Side-chain edits in a minibinder against the RCK C-terminal domain of RB4869

The binder covers a patch of β-sheet, with its neighbouring loops and a helical segment, on the RCK C-terminal domain of RB4869, an uncharacterized transporter from Rhodopirellula baltica. All structures and binding effects described here come from computation, not experiment.

Target sequence: GQSSAEIAESNSIGRRVVRIANPVVSGKRPSDIVAFADSPCQMSRVQREGRWRPTPPDYQFEIGDDVMLVGGASEIRRVSETLGE

Starting binder, 73 residues: MTKKEIEKILKKLKLSKDAKEFHKEMKKYGYPESKIKEGFLTYVFLVVVEKLSAKEALELSIEKGKALKKMAN

Predicted structure:
Amino acid sequence: GQSSAEIAESNSIGRRVVRIANPVVSGKRPSDIVAFADSPCQMSRVQREGRWRPTPPDYQFEIGDDVMLVGGASEIRRVSETLGE
Amino acid sequence: MTKKEIEKILKKLKLSKDAKEFHKEMKKYGYPESKIKEGFLTYVFLVVVEKLSAKEALELSIEKGKALKKMAN
Repeated sequence: GQSSAEIAESNSIGRRVVRIANPVVSGKRPSDIVAFADSPCQMSRVQREGRWRPTPPDYQFEIGDDVMLVGGASEIRRVSETLGE
Repeated sequence: MTKKEIEKILKKLKLSKDAKEFHKEMKKYGYPESKIKEGFLTYVFLVVVEKLSAKEALELSIEKGKALKKMAN
């Protein structure tokens, strides 16, 4: 059975900023990263050079970008670990 | 934000047309109903909290559906 913490976590949607730091994803699109594509997590916005903007459809990761992940806490954690930091 | 809070905001904003469109597009990619409901709550969050347009939020959801269908092949 699920723990109370897991049940509470699955009942909420949040967002987290992640700094792209994993060289494995550099130059790839979010759809090319299985951990992201295979999850319900969304990437709503990206920031490069200090300005946040909606994620463009042809976005490719660069080390040092910040991205805004949206989803459940466990999904965000799993994707964050793949992308960096 | 809890799913109940998102559902309350959904009622207030009357996004029923957008909900039908989202549901139709997600069924097209073979999502089960439980996944469609979960994805729609994220979609509402994108529109209300992240201030994306309904079109932008739908496009992100469609792109994920396309990626999952491609991986299944």

At the start, the binder's third helix lies across target Ile13, Arg15, Gln42, Ser44, Arg45 and Val70. Its fourth helix follows the target from Ser31 to Cys41, and its N-terminus meets the target around Asn11. This design is the first lead, and each candidate is built from and compared with the current lead.

1. With T42I, predicted affinity rises. In the binder's third helix, Thr42 rests only against target Gln42, whereas Ile42 also reaches target Ile13, Pro40 and Gly71. The larger, nonpolar side chain probably fills this largely hydrophobic hollow more completely. Binder Leu60 also gains a backbone hydrogen bond to target Gln42. The edit is carried forward.

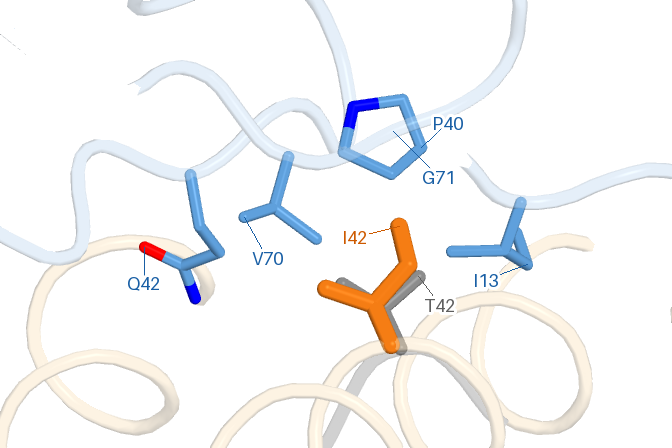
T42I, with the old side chain gray, the new one orange, and target Ile13, Pro40, Gln42, Val70 and Gly71 blue. The close-ups each come from a single predicted structure, whose polar contacts are dashed; the description keeps to bonds found in a majority of the models.

2. K3M+L60F+L68H leaves predicted affinity about the same. Binder Phe60 adds packing against target Ser44 and Thr55, but His68 gives up the leucine's contact with target Asp38 and Ser39. In the binder's first helix, Met3 loses the lysine's hydrogen bonds to target Ser10 and Asn11. Gains and losses may offset each other, and the current lead stays.

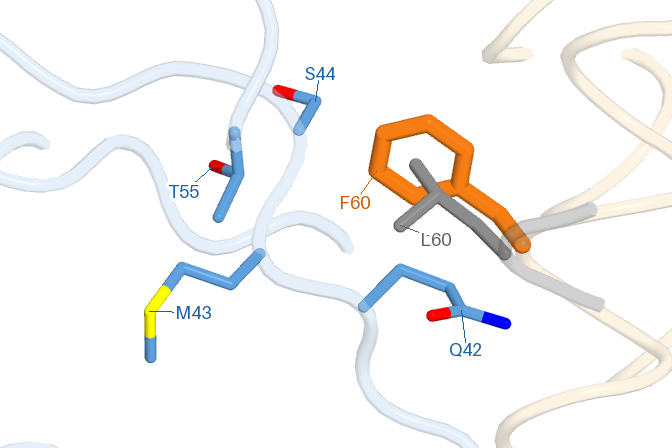
L60F beside target Gln42, Met43, Ser44 and Thr55.

3. For F45Y+L60K, predicted affinity rises. Binder Tyr45 covers target Ile13, Gly14, Arg15 and Val70, just as phenylalanine does. On the binder's fourth helix, Lys60 keeps the backbone hydrogen bond to target Gln42 and adds bonds to the backbone of target Met43 and Thr55, which a leucine side chain cannot make. These are a plausible source of the gain, although neither edit is tested alone. Both are carried forward.

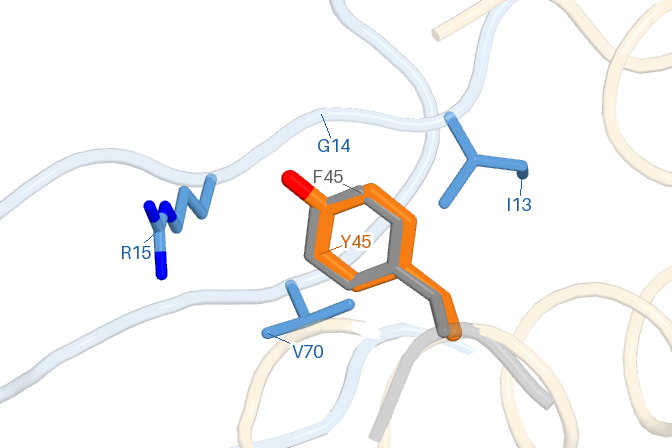
F45Y with target Ile13, Gly14, Arg15 and Val70.

4. M71D makes predicted affinity fall. Near the end of the binder's fourth helix, Met71 lies along target Val34, Ala37 and Asp38. The shorter aspartate reaches only the last of these, placing negative charges side by side. Lost nonpolar contact and repulsion probably both contribute, and the edit is dropped.

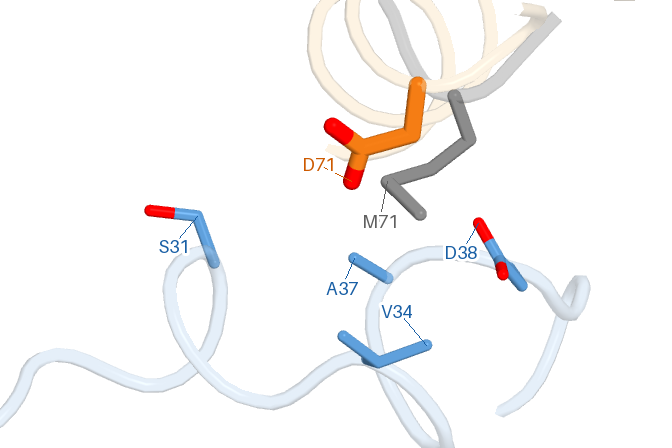
M71D near target Ser31, Val34, Ala37 and Asp38.

5. With M71R, predicted affinity also falls. Binder Arg71 retains the methionine's contacts with target Val34, Ala37 and Asp38 and adds a salt bridge to that aspartate, so the contacts alone do not explain the loss. Since either charge is unfavorable, the site may prefer an uncharged, nonpolar side chain. The current lead keeps Met71.

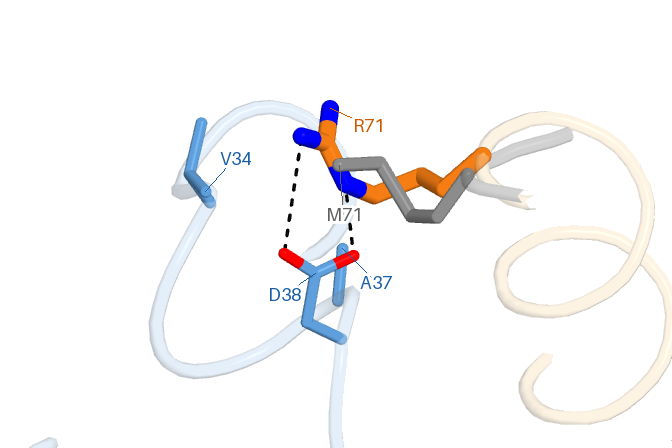
M71R alongside target Val34, Ala37 and Asp38.

6. Y45N+K51E brings a large fall in predicted affinity. Binder Asn45 holds none of the ring's contacts with target Ile13, Gly14, Arg15 and Val70, and the loop edit at 51 removes a marginal contact with target Arg45. The binder shifts, and its N-terminus loses backbone hydrogen bonds to target Asn11 and Ile13. Losing the broad aromatic surface seems the likelier cause, but the edits are not separated. Neither is kept.

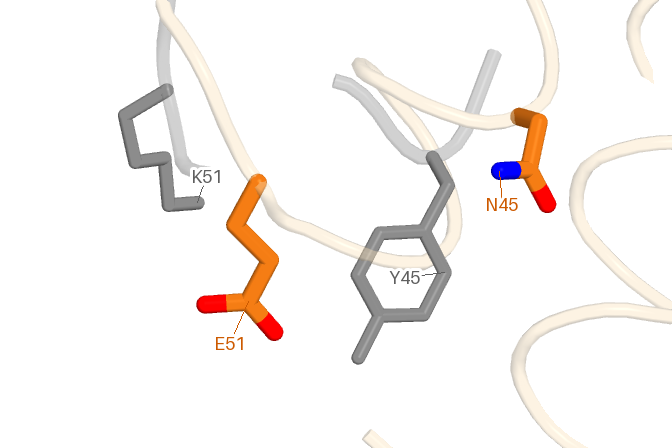
Y45N+K51E, with the earlier binder overlaid on the candidate's pose.

7. For L41A, predicted affinity falls. Leu41, in the binder's third helix, only grazes target Ile13, while alanine settles against it. Elsewhere, binder Lys3 loses its backbone hydrogen bond to target Asn11, and binder Lys35 leaves target Pro40. The cost may therefore come from small adjustments beyond the edited site. The current lead is unchanged.

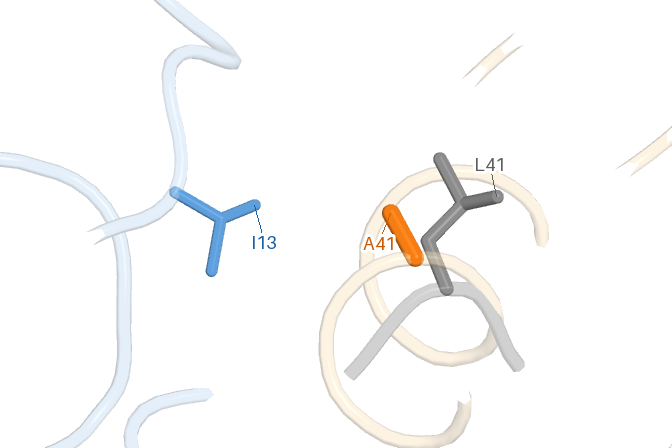
L41A next to target Ile13.

8. I42A+K60F produces a fall in predicted affinity. Binder Ala42 scarcely reaches the hollow that isoleucine fills between target Ile13, Pro40, Gln42 and Gly71. Binder Phe60 lies against target Ser44 and Thr55 but forfeits the hydrogen bonds to target Gln42, Met43 and Thr55. Either loss could matter, and a new salt bridge from binder Lys35 to target Asp38 evidently does not compensate. Both edits are discarded.

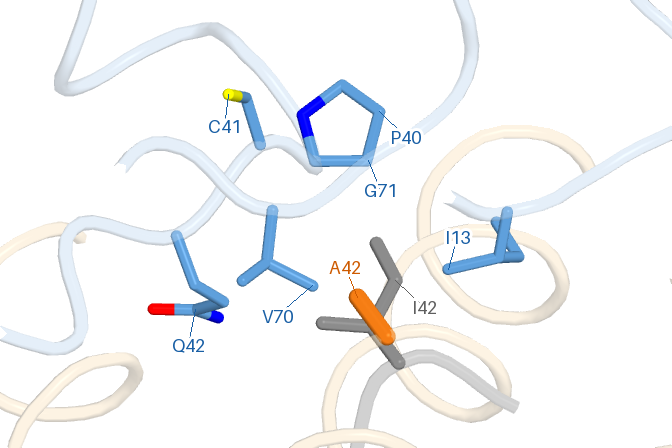
I42A among target Ile13, Pro40, Cys41, Gln42, Val70 and Gly71.

9. With K35E+A67R, predicted affinity falls steeply. Binder Arg67 keeps the alanine's contact with target Ala37 and gains a salt bridge to target Asp38. However, binder positions 35 and 38 both lose touch with target Pro40, and binder Ile42 leaves target Gly71. A glutamate at 35 may be unwelcome near the acidic target Asp38, though the bulky arginine could also disturb the fit. The pair is dropped.

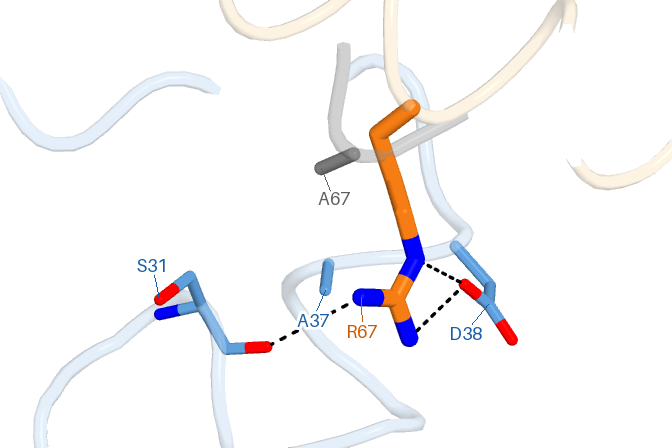
A67R with target Ser31, Ala37 and Asp38.

10. K4R+L52R also gives a large fall in predicted affinity. Binder position 4 has no stable target contact before or after. In the binder's loop, Leu52 skims target Ser44 and Arg45, whereas Arg52 hydrogen-bonds to the backbone of target Ser44 and meets target Pro54. Binder Glu50 meanwhile loses contact with target Val70. Positive charge near target Arg45 might be costly, but the contacts do not clearly explain so large a drop. The current lead stands.

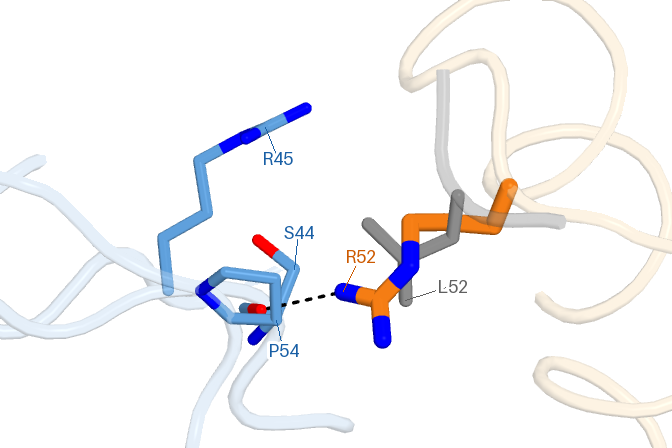
L52R beside target Ser44, Arg45 and Pro54.

11. After E38K+E50I, predicted affinity is essentially unchanged. Binder Lys38 turns a like-charge encounter with target Glu75 into a salt bridge. Further along the binder's third helix, Ile50 gives up the glutamate's salt bridges to target Arg15 and Arg45 and its hydrogen bond to target Ser44, resting against target Arg15 and Val70. The effects may cancel, or both may be small. Neither edit is adopted.

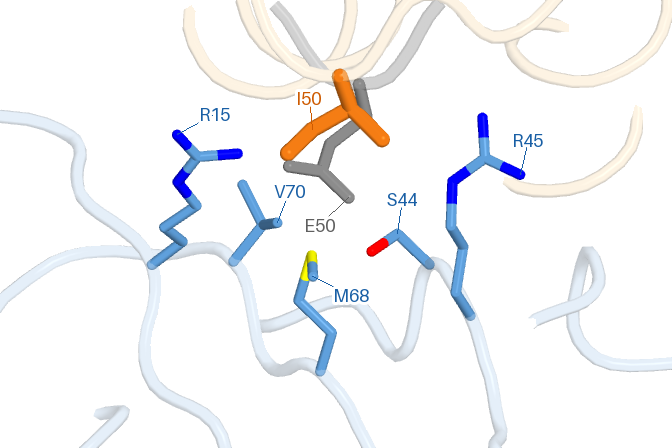
E50I with target Arg15, Ser44, Arg45, Met68 and Val70.

12. For L46A+V49T+E50Q, predicted affinity falls sharply. The binder cannot be placed reliably on the target, so its new contacts are unknown. In the current lead, Leu46 covers target Gln42, Ser44 and Val70, Val49 brushes target Arg15, and Glu50 pairs with target Arg15 and Arg45. Removing nonpolar bulk and charge together probably undermines the third helix's hold on the sheet. All three edits are dropped.

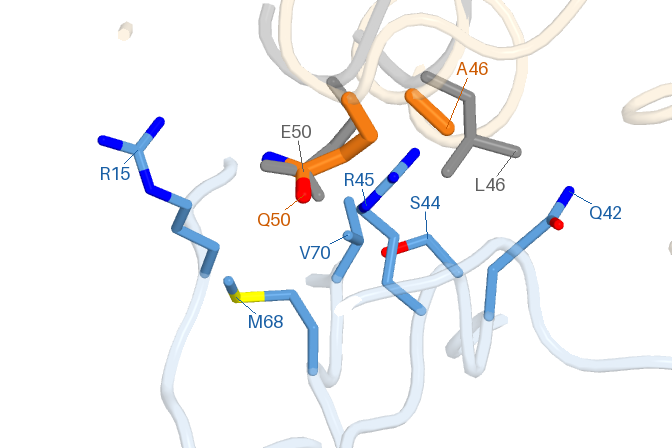
E50Q and L46A with target Arg15, Gln42, Ser44, Arg45, Met68 and Val70.

13. With A19E+I36L+L41A, predicted affinity rises. Binder positions 19 and 36, in the second and third helices, make no lasting target contact in either form. Binder Ala41 again sits closer against target Ile13, and binder Lys3 loses its hold on target Asn11, so the contacts do not explain the gain. Because L41A alone is unfavorable in candidate 7, one or both companion edits presumably help, perhaps through the binder's own fold. All three are carried forward.

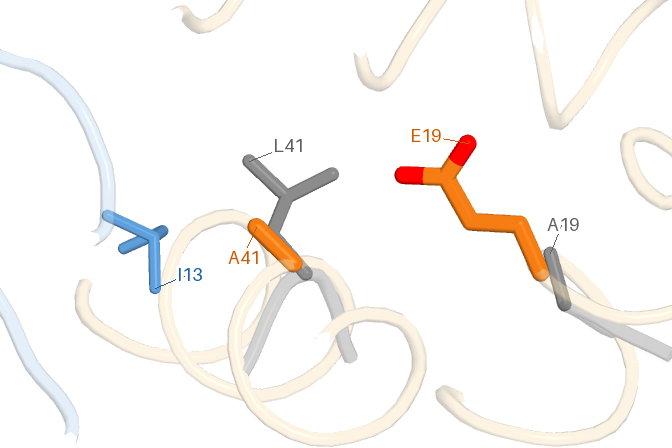
L41A and A19E, shown with target Ile13.

14. A41K+E50Y makes predicted affinity fall steeply. Binder Lys41 still meets target Ile13. Binder Tyr50 spreads over target Arg15, Ser44, Arg45 and Met68 and forms hydrogen bonds there, but lacks the glutamate's salt bridges. Binder Lys60 also loses its bonds to target Met43 and Thr55, and binder Leu52 leaves target Pro54. The bulky ring may displace this edge of the interface, although a cost from A41K cannot be excluded. Neither edit is retained.

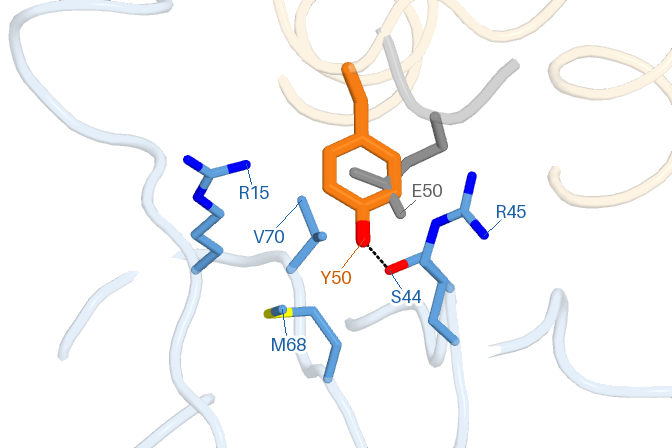
E50Y among target Arg15, Ser44, Arg45, Met68 and Val70.

15. E56Q leaves predicted affinity about level. Position 56, in the binder's fourth helix, makes only glancing contact with target Pro54 as either glutamate or glutamine. Its charge appears to matter little at this margin of the interface, and the current lead stays.

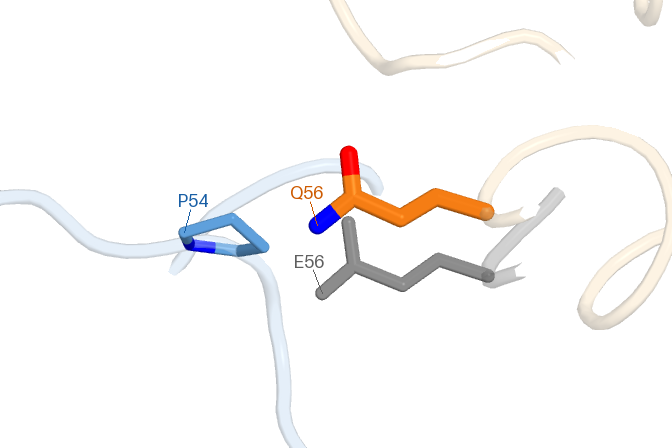
E56Q near target Pro54.

16. With E56A, predicted affinity again holds steady. Alanine loses the faint contact with target Pro54, and binder Leu52 also parts from that proline. Together with the previous candidate, this suggests that neither length nor charge is important at binder position 56. The edit is not adopted.

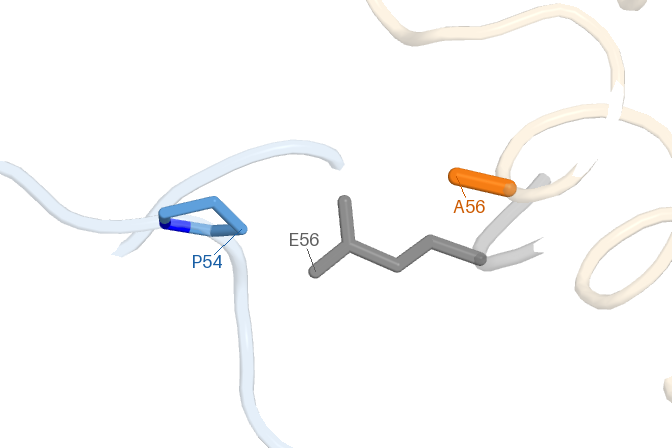
E56A, shown with target Pro54.

17. For K35E+V49L, predicted affinity falls by a wide margin. No dependable binding arrangement emerges, so only the old contacts are known: binder Lys35 rests on target Pro40, and binder Val49 lightly meets target Arg15. K35E is shared with the large loss in candidate 9, which casts suspicion on it, but it has a companion edit each time. The current lead is retained.

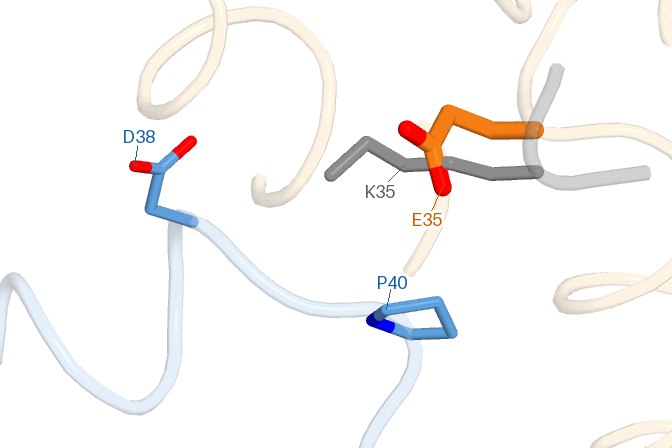
K35E with target Asp38 and Pro40, the candidate overlaid on the earlier design's pose.

18. I42V has little effect on predicted affinity. Binder Val42 keeps the isoleucine's contacts with target Ile13 and Gln42 while losing those with target Pro40 and Gly71. Valine resembles the original threonine in shape, which suggests that nonpolar character matters more here than full reach. The current lead keeps Ile42.

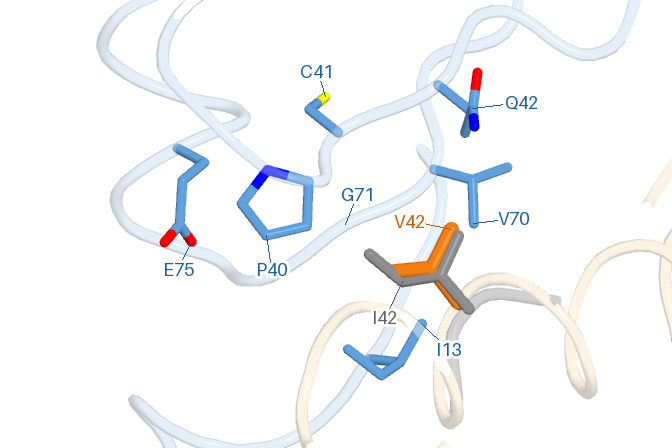
I42V among target Ile13, Pro40, Gln42, Val70 and Gly71.

The best design overall is candidate 13, which carries A19E+I36L+L41A+T42I+F45Y+L60K. Its predicted affinity is far above that of the starting binder, and its interface is modelled with confidence.

Final sequence: MTKKEIEKILKKLKLSKDEKEFHKEMKKYGYPESKLKEGFAIYVYLVVVEKLSAKEALEKSIEKGKALKKMAN

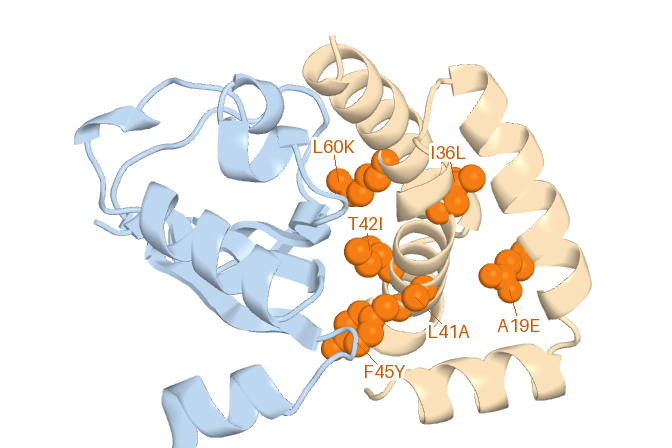
The whole final complex, with the target pale blue, the binder pale orange, and side chains that differ from the start as orange spheres.

Against this target, the predictions favor a helix that lays nonpolar side chains across the sheet. That means isoleucine or valine at binder position 42 beside target Ile13 and Gln42, an aromatic ring at 45 over target Gly14 and Arg15, and leucine at 46 against target Val70. Binder Glu50 complements target Arg15 and Arg45, although isoleucine is tolerated there alongside E38K. On the binder's fourth helix, the favored design uses Lys60 and the unedited Lys64 to hydrogen-bond to the target backbone, the latter at target Phe36, Ser39 and Cys41. Binder Leu68 and Met71 add nonpolar contact along the target between Val34 and Ser39, while binder position 56 is permissive.

The predictions disfavor aspartate or arginine at binder position 71, and L41A on its own. Combined edits, with less certain attribution, also argue against glutamate at 35, small side chains at 42, 45 or 46, tyrosine at 50, and arginine at 52 or 67. No candidate that adds a salt bridge improves predicted affinity, so the favored course is to preserve nonpolar fit and hydrogen bonds to the target's backbone before adding charge pairs.